# Redesigning an antibody Fv against a polymer-forming cytoskeletal protein

The target is a polymer-forming cytoskeletal protein from Candidatus Pelagibacteraceae.

Target sequence: MVNKTKSVLVSDVKIKGNITEKESIIIDGEIEGNINAEIVETFENSFVKGNIKSKETVIGGKLKGNIDSDSVHIKKTADVDGAIKQKTLSIEEGSLLTIKTEIKK

Starting heavy (HC) and light (LC) chains, each numbered sequentially: VH: QVQLQQSGAELSKPGASVKMSCKASGYGLTYPFMHWIKQRPGQGLEWIGYIFIKDGDTEYNQNFKDKATLTADKSSSTAYMELSSLTSEDSAVYYCAREHAFAFYWGQGTTLTVSS VL: DIQLTQSPSSLAVSAGDNVTMSCKSSQSLYDSKNKINILAWYQQKPGQSPKLLIYWASRRESGVPDRFTGSGSGTDFTLTISRVQVEDLAIYYCHQLYDGSTFGGGTKLEIK

Modelled complex:
């Protein structure tokens, strides 16, 4: 049941277009478009060009675009270029960041 | 960096019940599936069941349906397991594990000793 | 129910040796939706909780040395440990989450 509702885009996946997932998605491939899910996590081989909207976002790869999430965690492997709108933000030492941040109410 | 903190060791008598806890902290907590696993001394790993902390949905290994009851407190990200009608066969280490990316990330374990 | 059969049940090798152990599933663990095999490997050192080594059959968890390699697909899976070190003394378990949750019986690795 859990594994049948979870989406994974492995490292050789390339998608142009918007992605909407009801619950969770893990991304290790290349995405050009917007991503909407409850939980979005990107792994170190990912490259996302576009915006992420979620309740929780964990970034481990490259992102060029904006994040709108309640909780954002940036892993040491991340390279983020864009604006982040969040209630909480945590950043691991070693990440590459060109960001603006704004607190959500 | 998810951490699972389990409650301390338990010493119980046959016929009693015990309730142990597993608290999750760190990122990735929005929809945790929390699993419980039994390991008797010198034995392998035996899956007990899971609880989806968001809504309390559960699934049990058939062998544990009449032994274990899984509950959760969403506000504290804490899962609980109650074991009833204890016997010496229930003496084991009990692990909680968070399911992430189709794999388990394990707590430190809670040792239960049932002695007559 | 999906059954996982690990072999051998135990083995002893010298430090520096290469080790291969097998996990066979009674049903395919390949998830065609996500294009992954839903099989994990755990290491349990004496007195410790299990630690994730490999997931999706072949993806190494962060912080796990590259001498640990997972391979296989469908029903047949292998964990290989190259240049085995003394600290690799442990029991190794395979695990599936394709349908329910099932562990293999374990392979105990001893270092001479």
């Amino acid at each position: 049941m859990v594994n049948k509702t979870k989406s994974v885009l492995v490292s050789d996946v390339k998608i142009k277009g918007n992605i909407t997932e009801k619950e969770s998605i893990i991304i290790d491939g290349e995405i050009e478009g917007n991503i909407n899910a409850e939980i979005v996590e990107t792994f170190e081989n990912s490259f996302v060009k576009g915006n992420i909207k979620s309740k929780e976002t964990v970034i481990g790869g490259k992102l060029k675009g904006n994040i709108d999430s309640d909780s954002v965690h940036i892993k040491k492997t991340a390279d983020v270029d864009g604006a982040i709108k969040q209630k909480t933000l945590s950043i691991e030492e070693g990440s590459l960041l060109t960001i603006k941040t704004e607190i959500k109410k | 960096q998810v951490q699972l903190q389990q409650s301390g060791a338990e010493l119980s008598k046959p016929g009693a019940s015990v309730k142990m806890s597993c608290k999750a902290s760190g990122y990735g907590l929005t929809y945790p599936f929390m699993h419980w696993i039994k390991q008797r001394p010198g034995q392998g790993l035996e899956w007990i069941g899971y609880i989806f902390i968001k809504d309390g949905d559960t699934e049990y290994n058939q062998n544990f349906k009449d032994k274990a009851t899984l509950t959760a407190d969403k506000s504290s990200s804490t899962a609980y397991m109650e074991l009833s009608s204890l016997t010496s066969e229930d003496s084991a280490v009990y692990y909680c594990a968070r399911e992430h990316a189709f794999a388990f990330y394990w707590g430190q374990g809670t040792t239960l000793t049932v002695s007559s | 129910d999906i059954q996982l059969t690990q072999s051998p049940s135990s083995l002893a090798v010298s430090a520096g040796d290469n080790v291969t152990m097998s996990c066979k599933s009674s049903q395919s663990l390949y998830d065609s939706k996500n294009k992954i095999n839903i099989l994990a490997w755990y290491q349990q050192k004496p007195g410790q909780s299990p630690k994730l080594l490999i997931y999706w059959a072949s993806r190494r968890e962060s912080g796990v040395p590259d001498r640990f390699t997972g391979s296989g697909s469908g029903t047949d899976f292998t964990l290989t440990i190259s240049r085995v070190q003394v600290e690799d003394l442990a029991i190794y378990y395979c695990h599936q989450l394709y349908d329910g949750s099932t562990f293999g019986g374990g392979t105990k690795l001893e270092i001479k």

All structures and outcomes are computed predictions, unconfirmed by experiment.

## Trial 1: HC p.Tyr27Ala + HC p.Phe33Tyr

With alanine and tyrosine in CDR-H1, the design ranks lower than the start. HC Tyr27 lies against target Val58 and His73, whereas alanine reaches only His73. HC Tyr33 makes no lasting contact. The missing ring at HC 27 is a plausible cause, though neither change is isolated.

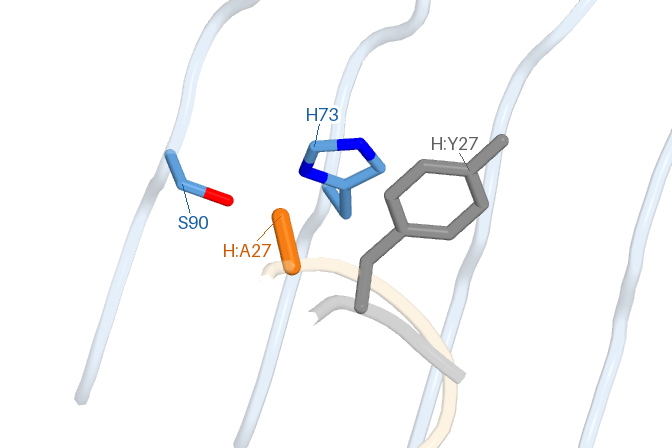
HC p.Tyr27Ala near target His73 and Ser90 (blue), with the old side chain (gray) overlaid on the pose of the new (orange). The close-ups each come from a single predicted structure, whose polar contacts are dashed; the description keeps to bonds found in a majority of the models.

## Trial 2: HC p.Phe33Leu + HC p.His100Val

Swapping both rings for aliphatic groups ranks far lower. Valine cannot reproduce the hydrogen bond from HC His100 to target Glu41, which may matter, but the modelled complex is too uncertain to interpret.

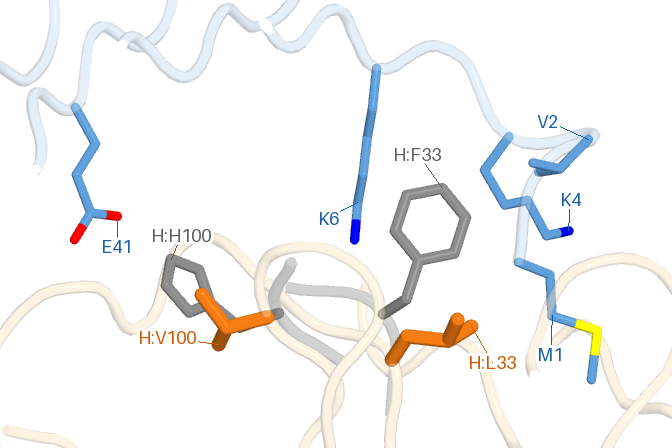
HC p.Phe33Leu + HC p.His100Val with target Met1, Val2, Lys4, Lys6 and Glu41.

## Trial 3: HC p.Thr30Ile + LC p.Lys33His

The isoleucine and histidine variant ranks lower. HC Thr30 hydrogen bonds to target Glu56 through both backbone and hydroxyl; isoleucine merely rests against Lys55 and Glu56. LC 33 makes only glancing contacts either way, so the lost bonds seem the likelier cause.

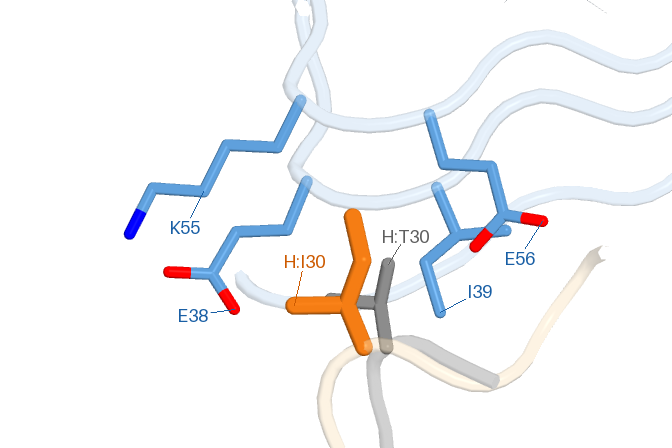
HC p.Thr30Ile with target Glu38, Ile39, Lys55 and Glu56.

## Trial 4: HC p.Glu99Ser + LC p.Asp31Tyr

Serine and tyrosine together rank lower. Contact with target Val2 passes from HC Glu99 to LC Tyr31, and the binder shifts. HC Thr30 loses its backbone bond to target Glu56 and HC Tyr31 leaves Glu38, apparently outweighing gains elsewhere.

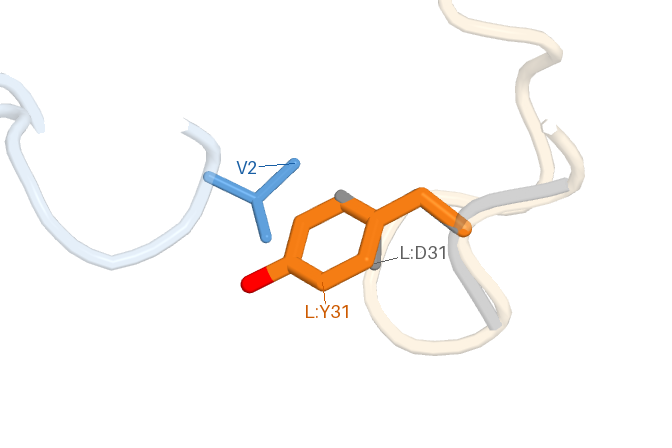
LC p.Asp31Tyr with target Val2, the old binder overlaid on the new pose.

## Trial 5: LC p.Lys35Arg

Arginine ranks higher, and this design becomes the current lead. Lysine grazes target Val10; arginine keeps the charge and also brushes Val13. Elsewhere, HC Lys54 forms a salt bridge with target Glu38 as HC Tyr31 withdraws. The faint local contacts do not clearly explain the gain.

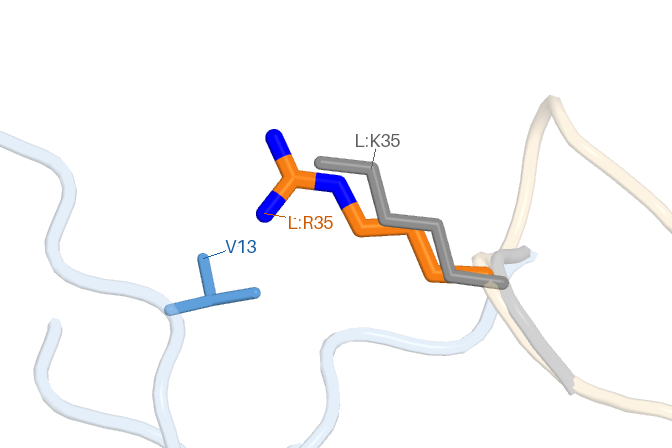
LC p.Lys35Arg with target Val13.

## Trial 6: HC p.Phe33Glu + LC p.Tyr98Leu

Glutamate and leucine rank higher, and both are carried forward. HC Phe33, which lies against target Val2 and Lys6 in the preceding lead, gives way to a carboxylate that pairs with Lys6. LC Leu98 trades a faint contact with target Asn3 for hydrophobic packing against Val2. Either change could be responsible.

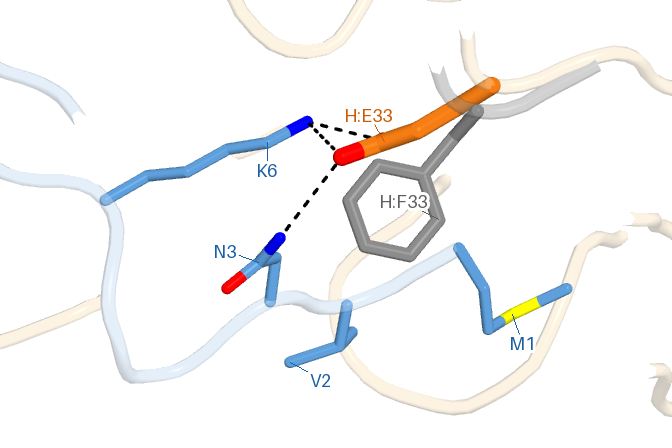
HC p.Phe33Glu with target Met1, Val2, Asn3 and Lys6.

## Trial 7: HC p.Pro32Tyr + LC p.Ile38Leu

Tyrosine and leucine leave the ranking about level and are not kept. Neither position steadily contacts the target, before or after. The salt bridge from HC Glu33 to target Lys6 disappears, suggesting that it is dispensable.

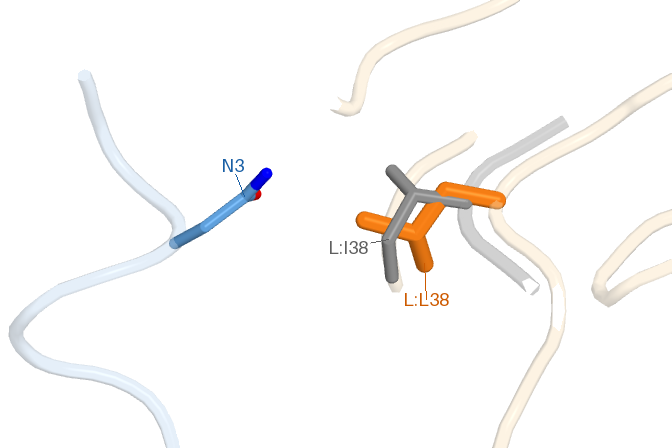
LC p.Ile38Leu with target Asn3.

## Trial 8: HC p.Gly28Arg

Arginine roughly ties with the current lead, so glycine stays. The backbone hydrogen bond to target Glu56 dwindles to a marginal contact; attraction between the opposite charges may compensate.

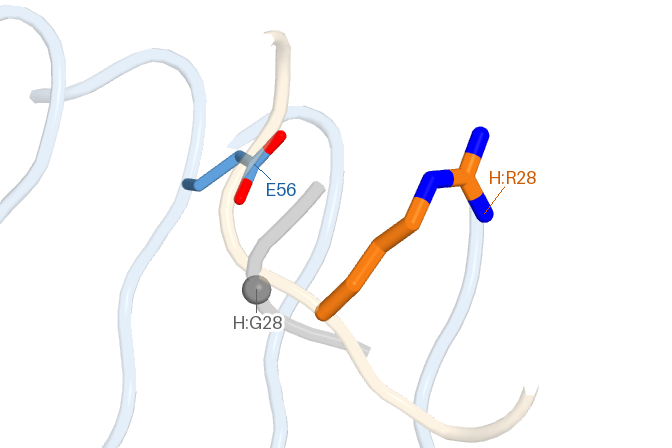
HC p.Gly28Arg with target Glu56.

## Trial 9: HC p.Pro32Tyr + HC p.Phe52Tyr

The two tyrosines rank higher and join the current lead. HC Phe52 has no stable contact, but the added hydroxyl hydrogen bonds to target Glu23, which also gains a salt bridge from HC Lys54. HC Glu33 loses its bridge to target Lys6. Because HC Tyr32 again finds no steady partner, Tyr52 is the likelier contributor, although it is not tested alone.

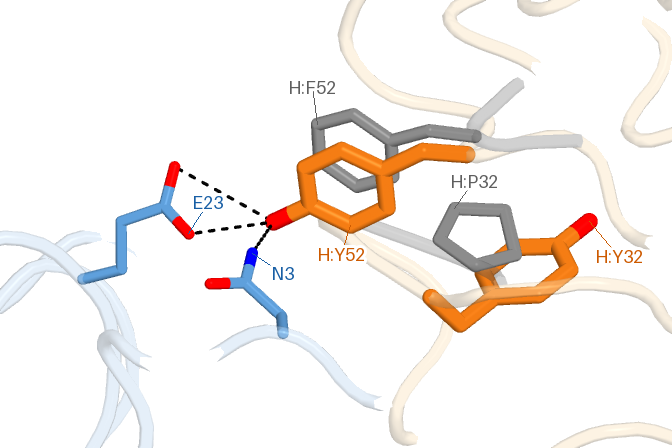
HC p.Pro32Tyr + HC p.Phe52Tyr with target Asn3 and Glu23.

## Trial 10: HC p.His100Asn + LC p.Tyr55Phe

Introducing asparagine and phenylalanine lowers the ranking. HC Asn100 preserves the hydrogen bond to target Glu41, and LC Phe55 still meets target Phe43. These contacts leave the drop unexplained, though HC Thr30 loses a hydrogen bond to target Glu56.

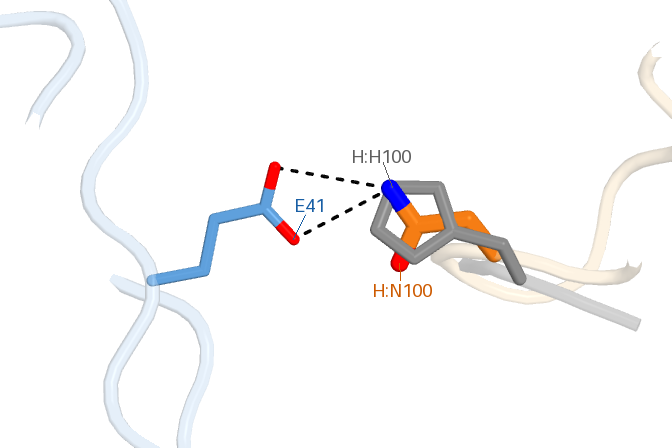
HC p.His100Asn with target Glu41.

## Trial 11: HC p.Tyr27Asn + LC p.Leu97Phe

This asparagine and phenylalanine pair ranks lower. LC Phe97 reaches target Met1, but HC Asn27, like alanine earlier, keeps His73 and loses Val58. The bond from HC Gly28 to target Glu56 vanishes in both trials, suggesting that Tyr27 helps position its loop.

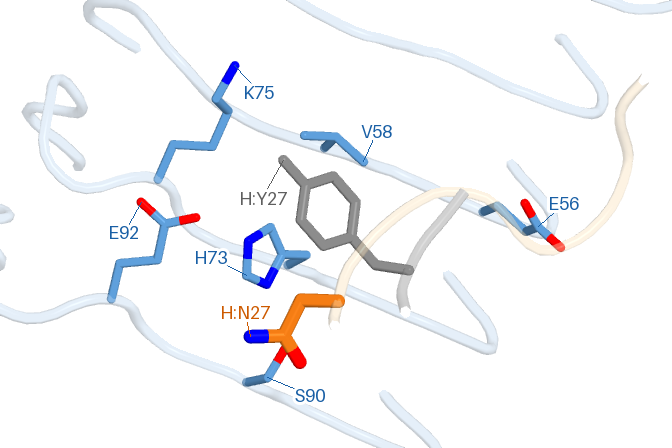
HC p.Tyr27Asn with target Glu56, Val58, His73, Lys75, Ser90 and Glu92.

## Trial 12: HC p.Gly28Phe + HC p.Glu33Tyr

With two added aromatics, the design ranks lower. HC Phe28 exchanges the backbone bond to target Glu56 for packing against Val58 and His73. HC Tyr33 hydrogen bonds to target Glu23 while HC Tyr52 ceases to, so the new contacts may simply displace useful ones.

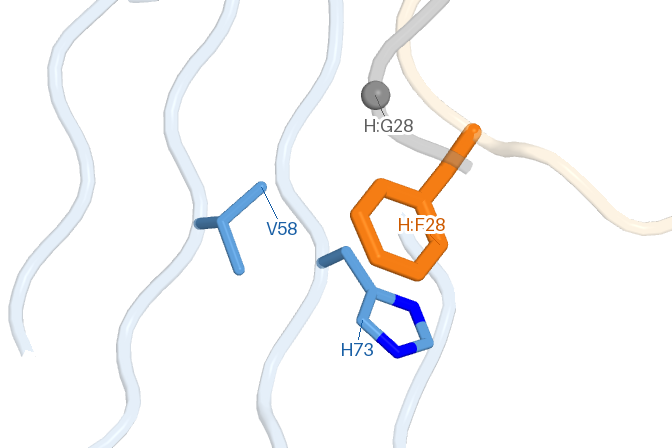
HC p.Gly28Phe with target Val58 and His73, the old binder overlaid on the new pose.

## Trial 13: HC p.Tyr31Leu

Leucine ranks about even with the current lead and is not adopted. It loses tyrosine's hydrogen bonds to target Glu38 and Lys55, but still rests against Glu38 and Ile39 and adds Glu23. Packing may be sufficient here.

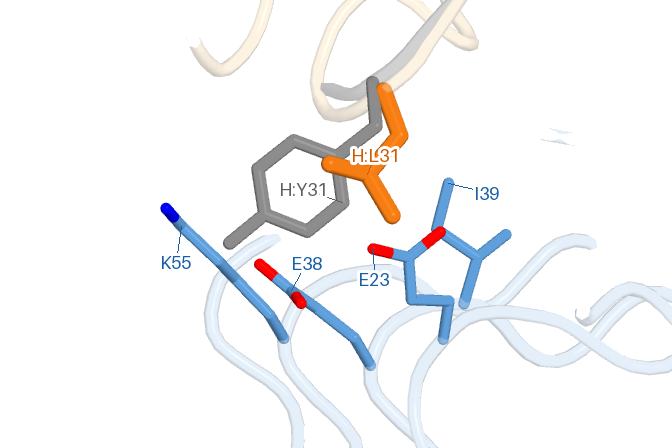
HC p.Tyr31Leu with target Glu23, Glu38, Ile39 and Lys55.

## Trial 14: HC p.Glu33Tyr + LC p.Asn34Tyr

A new tyrosine in each chain ranks far lower. LC Asn34 fits against target Ser7 and Val8 and hydrogen bonds to the Val8 backbone; tyrosine retains only the Val8 packing. HC Tyr33 just skims target Asn3 and Lys4. Losing the compact amide probably hurts, but HC Tyr33, present only in lower-ranking designs, may share the blame.

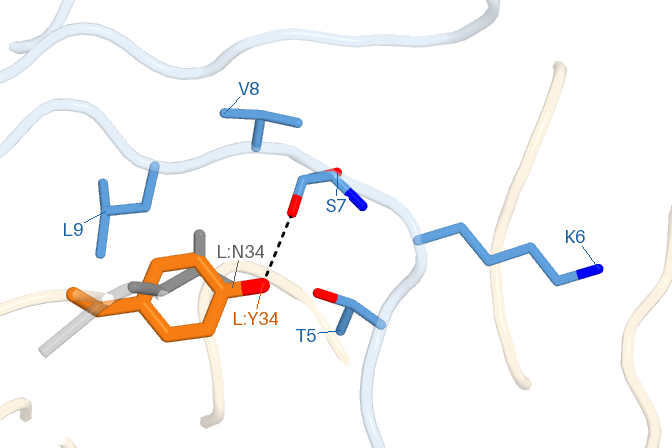
LC p.Asn34Tyr with target Thr5 through Leu9.

## Trial 15: HC p.Gly28Phe

On its own, phenylalanine ranks lower. It only grazes target Glu41 and Glu56, the backbone bond to Glu56 is lost, and HC Thr30 and Tyr31 shed contacts. Since arginine is tolerated, the problem may be a rigid ring with no compensating charge.

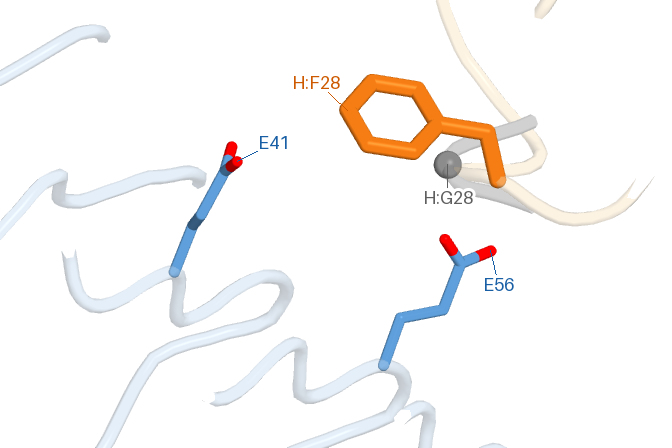
HC p.Gly28Phe with target Glu41 and Glu56.

## The resulting design

The best design comes from trial 9 and ranks far higher than the start, with a confidently predicted interface. It carries HC p.Pro32Tyr + HC p.Phe33Glu + HC p.Phe52Tyr + LC p.Lys35Arg + LC p.Tyr98Leu.

Final sequences: VH: QVQLQQSGAELSKPGASVKMSCKASGYGLTYYEMHWIKQRPGQGLEWIGYIYIKDGDTEYNQNFKDKATLTADKSSSTAYMELSSLTSEDSAVYYCAREHAFAFYWGQGTTLTVSS VL: DIQLTQSPSSLAVSAGDNVTMSCKSSQSLYDSKNRINILAWYQQKPGQSPKLLIYWASRRESGVPDRFTGSGSGTDFTLTISRVQVEDLAIYYCHQLLDGSTFGGGTKLEIK

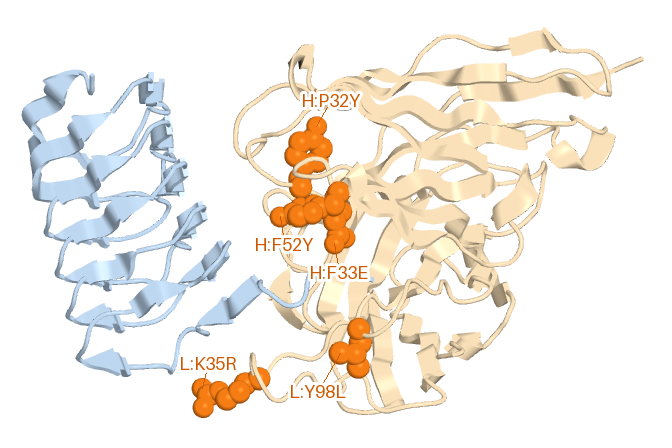
The final complex, with the target pale blue, the binder pale orange and changed side chains as orange spheres.

## What this target wants from a binder

The predictions favor hydrogen bond donors and positive charges facing the target's acidic residues. In the final model, HC Gly28 and Thr30 engage target Glu56, HC His100 meets Glu41, and HC Tyr52 and Lys54 share Glu23. LC Arg35 pairs with target Asp12, and LC Arg59 with Asp28 and Glu44.

Aromatic rings cover the nonpolar patches: HC Tyr27 at target Val58 and His73, LC Tyr55 and Trp56 at target Phe43, and HC Phe102 at target Val2. Near the target's N-terminus, the models favor an acid at HC 99 for Lys6 and a small amide at LC 34 for the Val8 backbone. HC 31 accepts tyrosine or leucine.

The clearest thing to avoid is phenylalanine at HC 28. Paired changes also argue against shrinking HC 27, placing aliphatic groups at HC 30 or HC 100, and putting tyrosine at HC 33 or LC 34.